# Swapping side chains on a minibinder for an AbiEi family antitoxin domain

The surface covered by the binder lies mainly near the target's C-terminus, where a short loop joins two helices and presents prolines flanked by lysines. The target is a type IV toxin-antitoxin system AbiEi family antitoxin domain-containing protein from Methylobacteriaceae.

Target sequence: MKPLSHSVRAALRRKREGSVITAESLSKLGTRSAIDQTLSRLAAKGEIMRIARGAYVVPRKGEFGSFPPSAERVVRSMAKRMRKPIVPDGGVAANRFGLTTQQPIRRVYLTSGRSSSLALGSNPVELRHVPKWQTVLPGEPAGEAVRAMAYLGKEQAKEAASRLKERLEPSQWEKLNRIAPKLPKWVGSAIAEVELRG

Starting minibinder, 87 residues: SDEVRAFFEKVRKEFKSEKAKELAEELAKMMEDEMLAYFARFIVVIQDDDNEEKQEAFDEYVENNRDEFSKEELKKIKELFKELVKQ

A model of the two together, with the target as the first chain:
Amino acid sequence: MKPLSHSVRAALRRKREGSVITAESLSKLGTRSAIDQTLSRLAAKGEIMRIARGAYVVPRKGEFGSFPPSAERVVRSMAKRMRKPIVPDGGVAANRFGLTTQQPIRRVYLTSGRSSSLALGSNPVELRHVPKWQTVLPGEPAGEAVRAMAYLGKEQAKEAASRLKERLEPSQWEKLNRIAPKLPKWVGSAIAEVELRG
Amino acid sequence: SDEVRAFFEKVRKEFKSEKAKELAEELAKMMEDEMLAYFARFIVVIQDDDNEEKQEAFDEYVENNRDEFSKEELKKIKELFKELVKQ
Repeated sequence: MKPLSHSVRAALRRKREGSVITAESLSKLGTRSAIDQTLSRLAAKGEIMRIARGAYVVPRKGEFGSFPPSAERVVRSMAKRMRKPIVPDGGVAANRFGLTTQQPIRRVYLTSGRSSSLALGSNPVELRHVPKWQTVLPGEPAGEAVRAMAYLGKEQAKEAASRLKERLEPSQWEKLNRIAPKLPKWVGSAIAEVELRG
Repeated sequence: SDEVRAFFEKVRKEFKSEKAKELAEELAKMMEDEMLAYFARFIVVIQDDDNEEKQEAFDEYVENNRDEFSKEELKKIKELFKELVKQ
């Protein structure tokens, strides 16, 4: 039988940078133990990068070797494998909407799954557990609005909702209002109060 | 607040179970107007969901709002929800 590393390398060549690799994803190629050893050896050679226990990524190739892929690509791959949304931290959303001048320093993403830390370059990417309502509408401005409100907190909810109405496209504001009753009261009520005024 | 109470009464009158109507009336006496409106809107939003979706939404609603309701209110809300999914 050909070495398992040949089959694994062939599978990895079809993967884009930032693709997350686990022994489970390669289970058709061999035993769990053999695949784990092979991935560990490929990581030691720099052909893939270990980001957590049992998890690796396809690196970005450059002129001077392999480099960490973007956090966004890794997180997107991770979310697909977990079948759970992973979304940027609410501080990013609040800043994007102009609700704070604070620029995010740490690479934080939110998940309804377990918190973890991914070793990706010099600064880790943090996956932080949050209640499921904070992960609604991934990739949509209405979902980012929910995350911005969560980040700003209860004391700022009414002001944040008022400013979000001014900044969201009408269709996204409508979508936010449709989900508001399923959000925590302090969030949903702030949204509803602004809608009644306008 | 008259608008909130009227809205809730319209929602309550559409319940099929007399026990559900009684539980909802009791809730209306216990809750502040804002809380009552918020709960009523939740019921309306989930009304077309299947029972599995309703249960998931309700479990999240309780978890998300545990600190907004008293223990007695939560108990009554859970009793009402059980009646509504029987319909």

The binder lays helices 3 and 4 against the target stretch from P181 to G188, with outlying salt bridges to the target's K132 and K154. All structures and binding effects here are computed, so however reasonable they look, they remain unmeasured predictions. Each trial makes its swaps in the reference, the best design so far, and is compared with it.

## Trial 1: M35L

The binder's M35, on helix 3, packs against the target's K185. With leucine there, predicted binding is improved, and M35L enters the reference. L35 touches the same lysine, so the contacts do not explain the gain, though a less flexible side chain may cost less to hold in place.

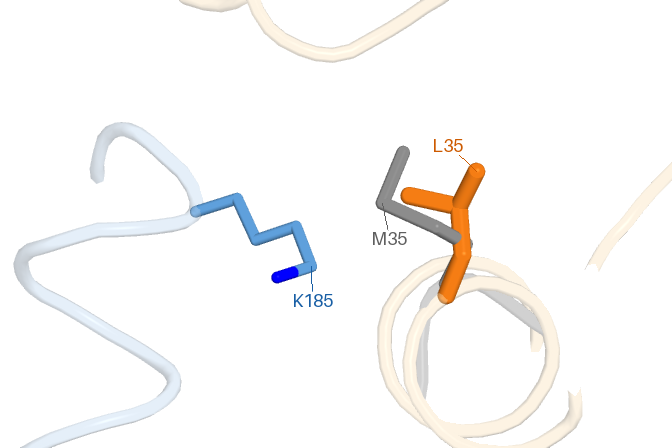
M35L beside the target's K185, with the old side chain gray, the new one orange and target residues blue. The close-ups each come from a single predicted structure, whose polar contacts are dashed; a bond that most other predictions lack is treated as absent in the text.

## Trial 2: Y38A

Y38, on binder helix 3, packs on the target's P181 and K185 and hydrogen-bonds to the backbone of P181, L183 and K185. Cutting it back to alanine is predicted to be beneficial, and the swap is kept.

A38 retains only the K185 packing, but the binder's N65 gains packing on the target's P184, and its E68 gains a salt bridge to K185. Tyrosine may be too bulky to let its neighbors settle, despite its hydrogen bonds.

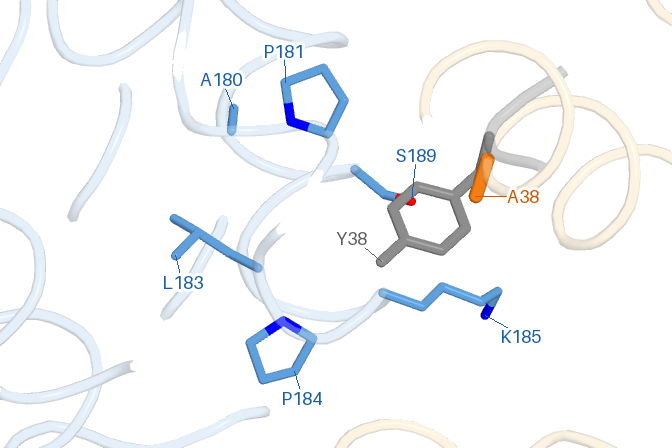
Y38A with the target's P181, L183, K185 and nearby residues.

## Trial 3: R41E and D49Y

The binder's R41, on helix 3, rests on the target's P181 and A192, while its loop residue D49 forms a salt bridge with the target's K182. The double variant is far inferior by the score and is discarded. It cannot be placed on the target with confidence, so there are no new contacts to read, and either swap could be responsible.

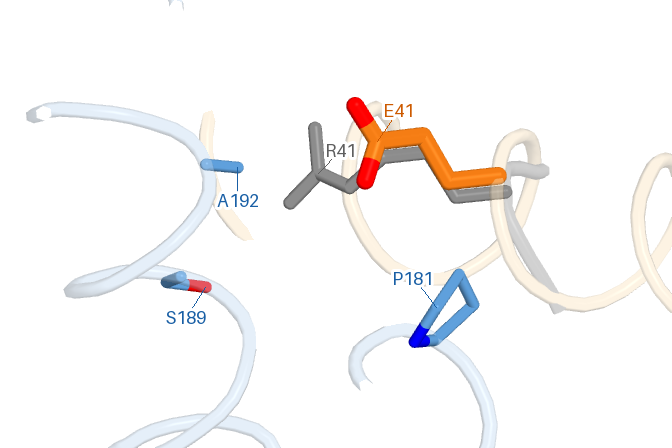
R41E, overlaid on the earlier design's pose, near the target's P181, S189 and A192.

## Trial 4: A38H and D67E

The binder's A38 touches only the target's K185, and D67, on helix 4, has no lasting target contact. Together the swaps are predicted to improve binding, and both are carried forward.

H38 packs on P181 and K185 and hydrogen-bonds to the L183 backbone, while E67 still makes no steady contact. The binder's F42 gains packing on P181, and its N64 and N65 bond to the backbone of K182 and L183, respectively. The D49 salt bridge and the packing of binder E60 on target K132 disappear. A compact polar ring at 38 is a plausible explanation, but neither swap is tested alone.

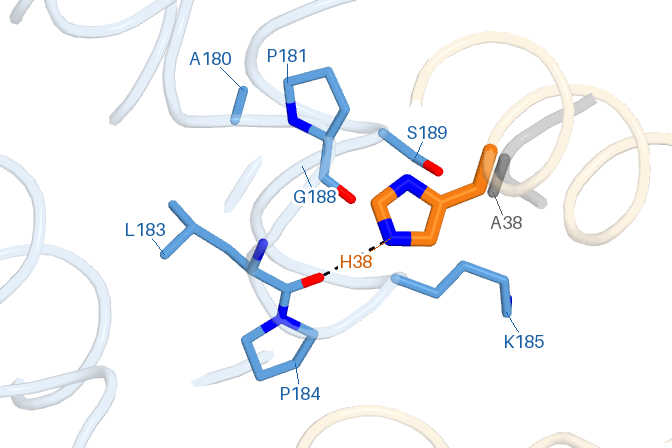
A38H with the target's P181, L183, K185 and surrounding residues.

## Trial 5: H38W

The binder's H38 sits against the target's P181 and K185 and bonds to the L183 backbone. Tryptophan is expected to make a much weaker binder, so histidine stays.

W38 spreads onto A180, G188 and S189 but lacks the backbone bond. The binder's E34, R41 and F42 also lose their packing on S189, A192 and P181, respectively. As with tyrosine, a large ring seems to make its own contacts at its neighbors' expense.

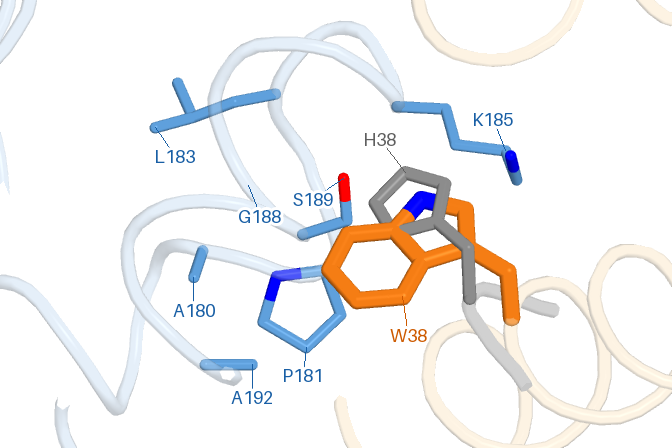
H38W among target residues including A180, P181, K185, G188 and S189.

## Trial 6: R41E

The binder's R41, lying across the target's P181 and A192, now becomes glutamate on its own. Predicted binding is reduced, and the swap is dropped.

E41 keeps P181 but loses A192, and the binder's N65 loses its bond to the L183 backbone. Shorter reach or reversed charge could be the cause. The heavier loss in trial 3 suggests that D49Y also did harm, although that trial used a different reference.

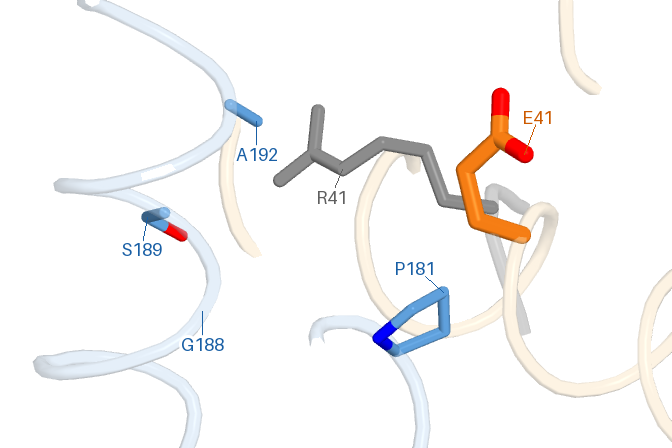
R41E facing the target's P181, G188, S189 and A192.

## Trial 7: R41G and E68S

The binder's R41 covers the target's P181 and A192, and E68, on helix 4, packs and forms a salt bridge with K185. This pair is predicted to be strongly deleterious and is not kept. G41 only grazes P181, S68 hardly reaches K185, and the binder's F42 comes off P181. Shrinking both side chains probably removes support from both helices.

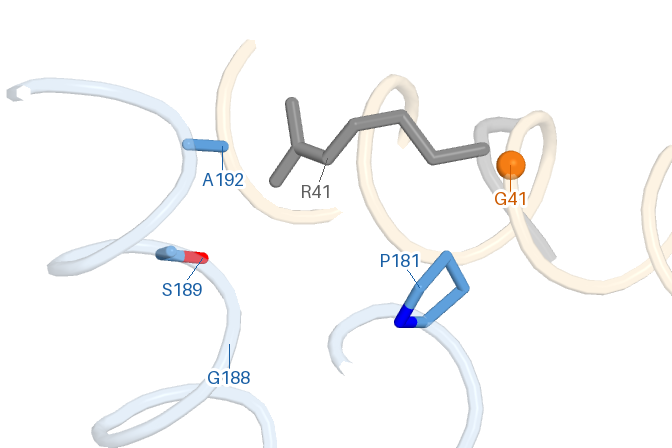
R41G near the target's P181, G188, S189 and A192.

## Trial 8: E68D

The binder's E68 pairs its carboxylate with the target's K185 and packs against it. With aspartate, predicted binding is essentially unchanged, and the reference stands. D68 keeps the packing without the salt bridge, suggesting that a nearby negative charge may be enough.

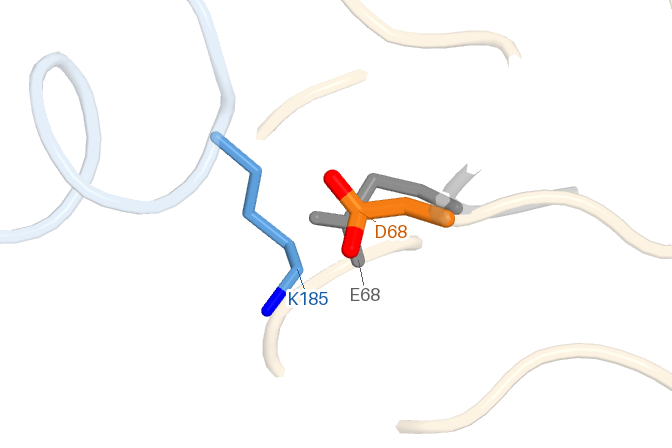
E68D next to the target's K185.

## Trial 9: R41I

Isoleucine replaces the binder's R41, which spans the target's P181 and A192. The swap is predicted to impair binding severely and is discarded.

I41 touches only P181. The binder's F42 loses P181 and its N65 loses the L183 bond, although E68 gains a salt bridge to the target's K154. A short side chain branched close to the backbone may fit poorly where arginine can stretch along the surface.

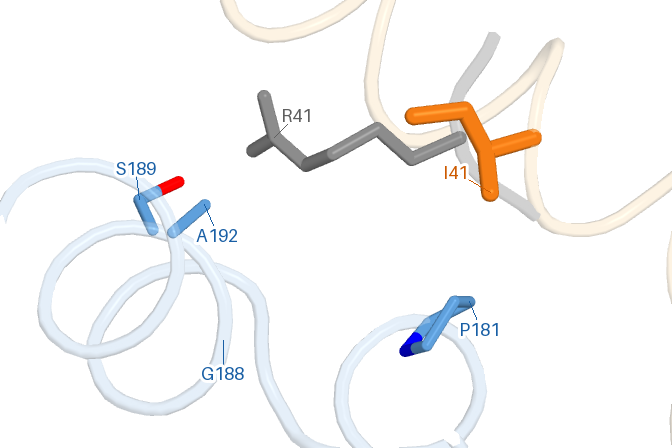
R41I with the target's P181, G188, S189 and A192.

## Trial 10: L35Q and R41M

On binder helix 3, L35 contacts the target's K185, and R41 contacts P181 and A192. The combination is predicted to be neutral, so neither swap is adopted.

Q35 still packs on K185, and M41 on P181 alone. The binder's E56 and E60 gain salt bridges to K132, and E68 to K154. Meanwhile N64 loses its K182 bond, and N65 its L183 bond and P184 packing. Long, unbranched methionine may be a fair substitute for arginine, but gains and losses could also be cancelling.

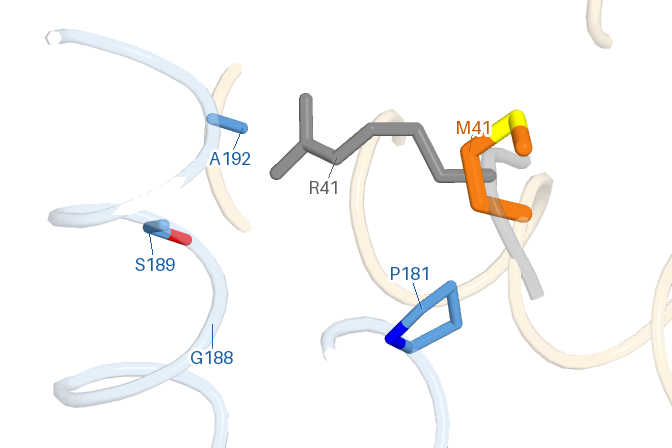
R41M beside the target's P181, G188, S189 and A192.

## Trial 11: E34Q

The binder's E34, on helix 3, packs on the target's K185 and S189, with a salt bridge to the former and a hydrogen bond to the latter. Glutamine is about level by the score and is not adopted. Q34 merely brushes K185, S189 and E193, so the glutamate's interactions apparently add little, perhaps because water competes for them.

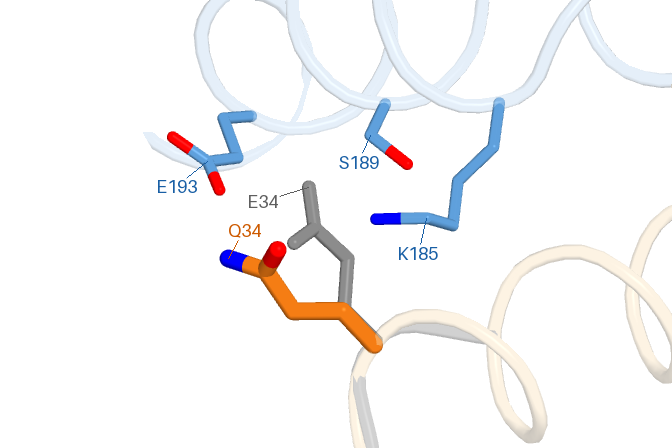
E34Q near the target's K185, S189 and E193.

## Trial 12: L35V

The binder's L35 leans on the target's K185. Valine leaves predicted binding about the same, and leucine remains. V35 preserves the contact, and the binder's E67 gains a salt bridge to the target's K154. A smaller side chain appears sufficient here.

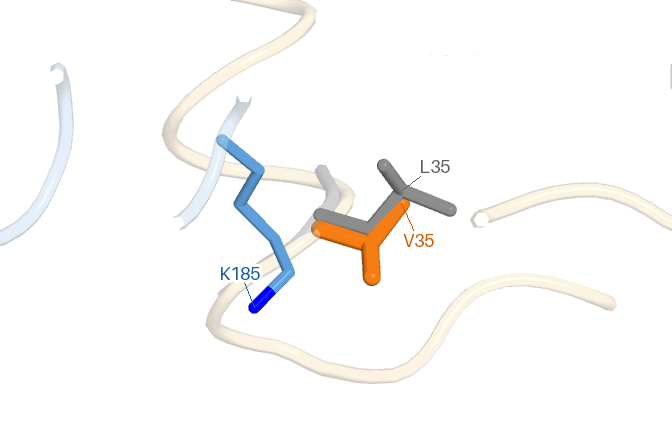
L35V against the target's K185.

## Trial 13: E68K

This swap reverses the charge of the binder's E68, a salt-bridge partner of the target's K185. The variant is expected to be a far weaker binder and is set aside. No reliable binding arrangement emerges. Repulsion between the lysines is a likely reason, consistent with the tolerance for aspartate.

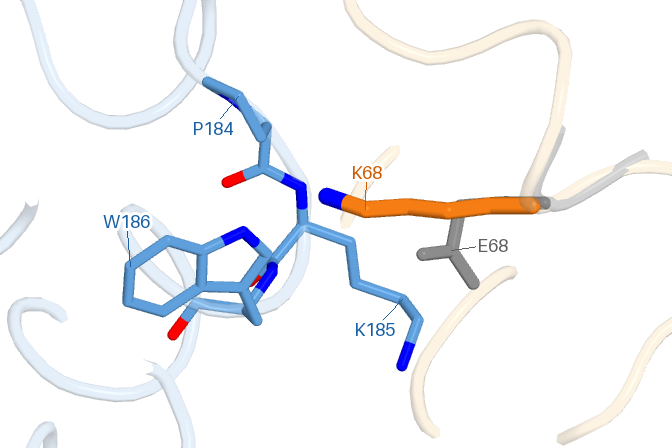
E68K, overlaid on the earlier design's pose, near the target's P184, K185 and W186.

## Trial 14: E34V

Valine replaces the binder's E34, which engages the target's K185 and S189. The swap is predicted to be neutral, leaving the reference as it is. V34 packs only on K185, and the binder's N65 loses its L183 bond. As with glutamine, position 34 seems to manage without a charge.

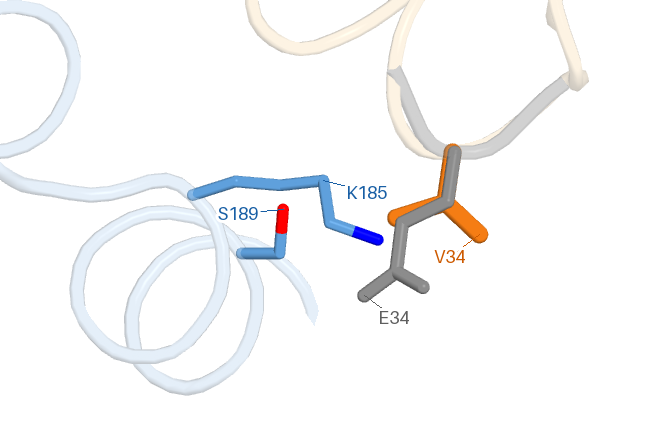
E34V with the target's K185 and S189.

## Trial 15: H38K

The binder's H38 nestles between the target's P181 and K185, bonded to the L183 backbone. With lysine, predicted binding is sharply reduced, and the swap is dropped. The model finds no dependable placement for this variant. A full positive charge is probably unwelcome beside K185, where neutral alanine and the usually uncharged histidine are accommodated.

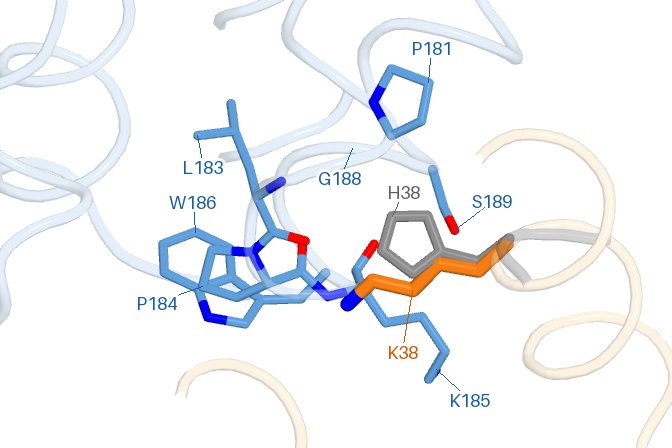
H38K, overlaid on the earlier design's pose, among target residues including P181, L183 and K185.

## Trial 16: R41G

The binder's R41, which rests on the target's P181 and A192, becomes glycine with E68 left intact. The variant is inferior by the score, so arginine stays.

G41 scarcely touches P181, and the binder's N65 loses its L183 bond. Glycine removes the packing surface and may loosen the helix. The loss is smaller than in trial 7, implying that E68S added to the damage there.

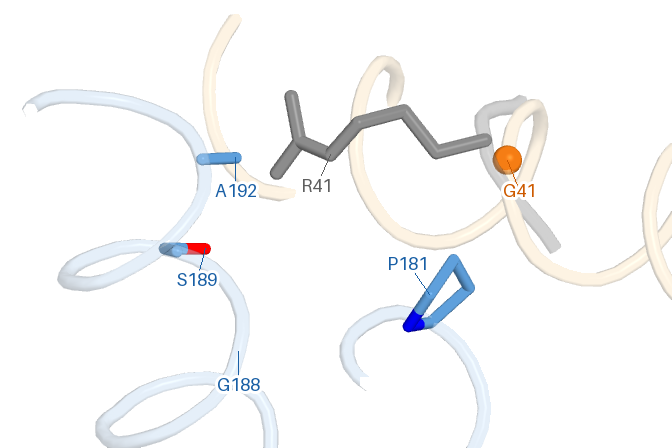
R41G opposite the target's P181, G188, S189 and A192.

## Trial 17: N65M

N65, on binder helix 4, packs on the target's P184 and hydrogen-bonds to the backbone of L183 and K185. Methionine is predicted to be highly deleterious and is not kept. The resulting complex is too uncertain to show contacts. Methionine cannot reproduce the amide's hydrogen bonds, and probably leaves the loop backbone without a partner.

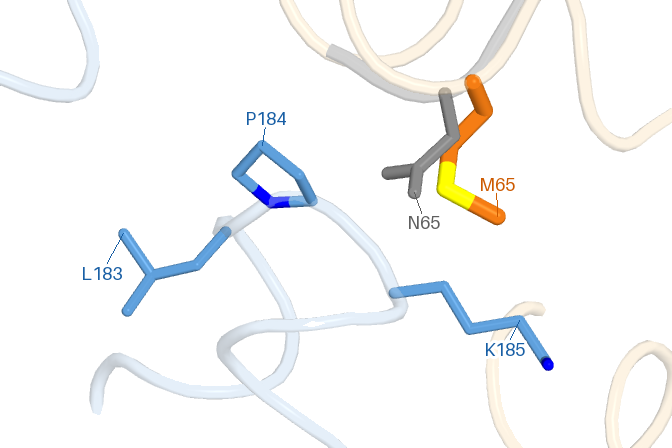
N65M beside the target's L183, P184 and K185.

## The final design

The best design comes from trial 4 and differs from the start by M35L, Y38H and D67E. It is far superior to the start by the score, and its interface is modelled with confidence.

Final sequence: SDEVRAFFEKVRKEFKSEKAKELAEELAKMMEDELLAHFARFIVVIQDDDNEEKQEAFDEYVENNREEFSKEELKKIKELFKELVKQ

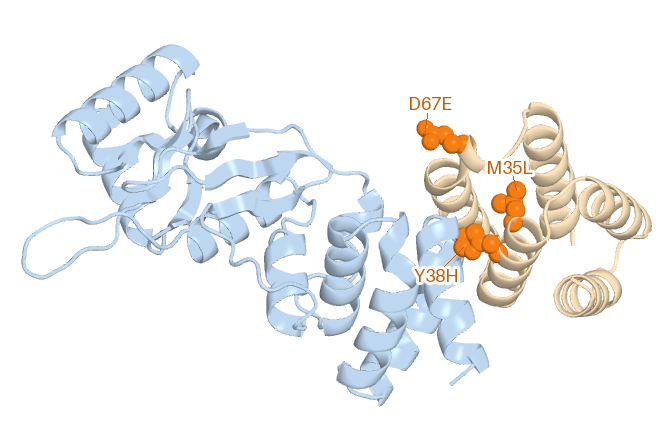
The final complex, with the target pale blue, the binder pale orange and side chains that differ from the start as orange spheres.

## What this target wants from a binder

The predictions favor a binder that packs around the target's P181 and P184 while hydrogen-bonding to the nearby backbone. That means a compact polar ring, histidine, at binder position 38 and asparagine at 65. Position 41 suits a long, unbranched side chain, with arginine the best supported, and 68 suits an acid facing the target's K185.

The binder's F42 and V45 cover P181 and K182, and its N64 contacts W133, P184 and the K182 backbone, but these positions are untested. Position 34 tolerates glutamine or valine, and 35 does about as well with valine as with leucine.

The predictions argue against large aromatics at 38, lysine at 38 or 68, glutamate, glycine or isoleucine at 41, and methionine at 65. Above all, they favor side chains that fit this loop while leaving their neighbors room to reach it.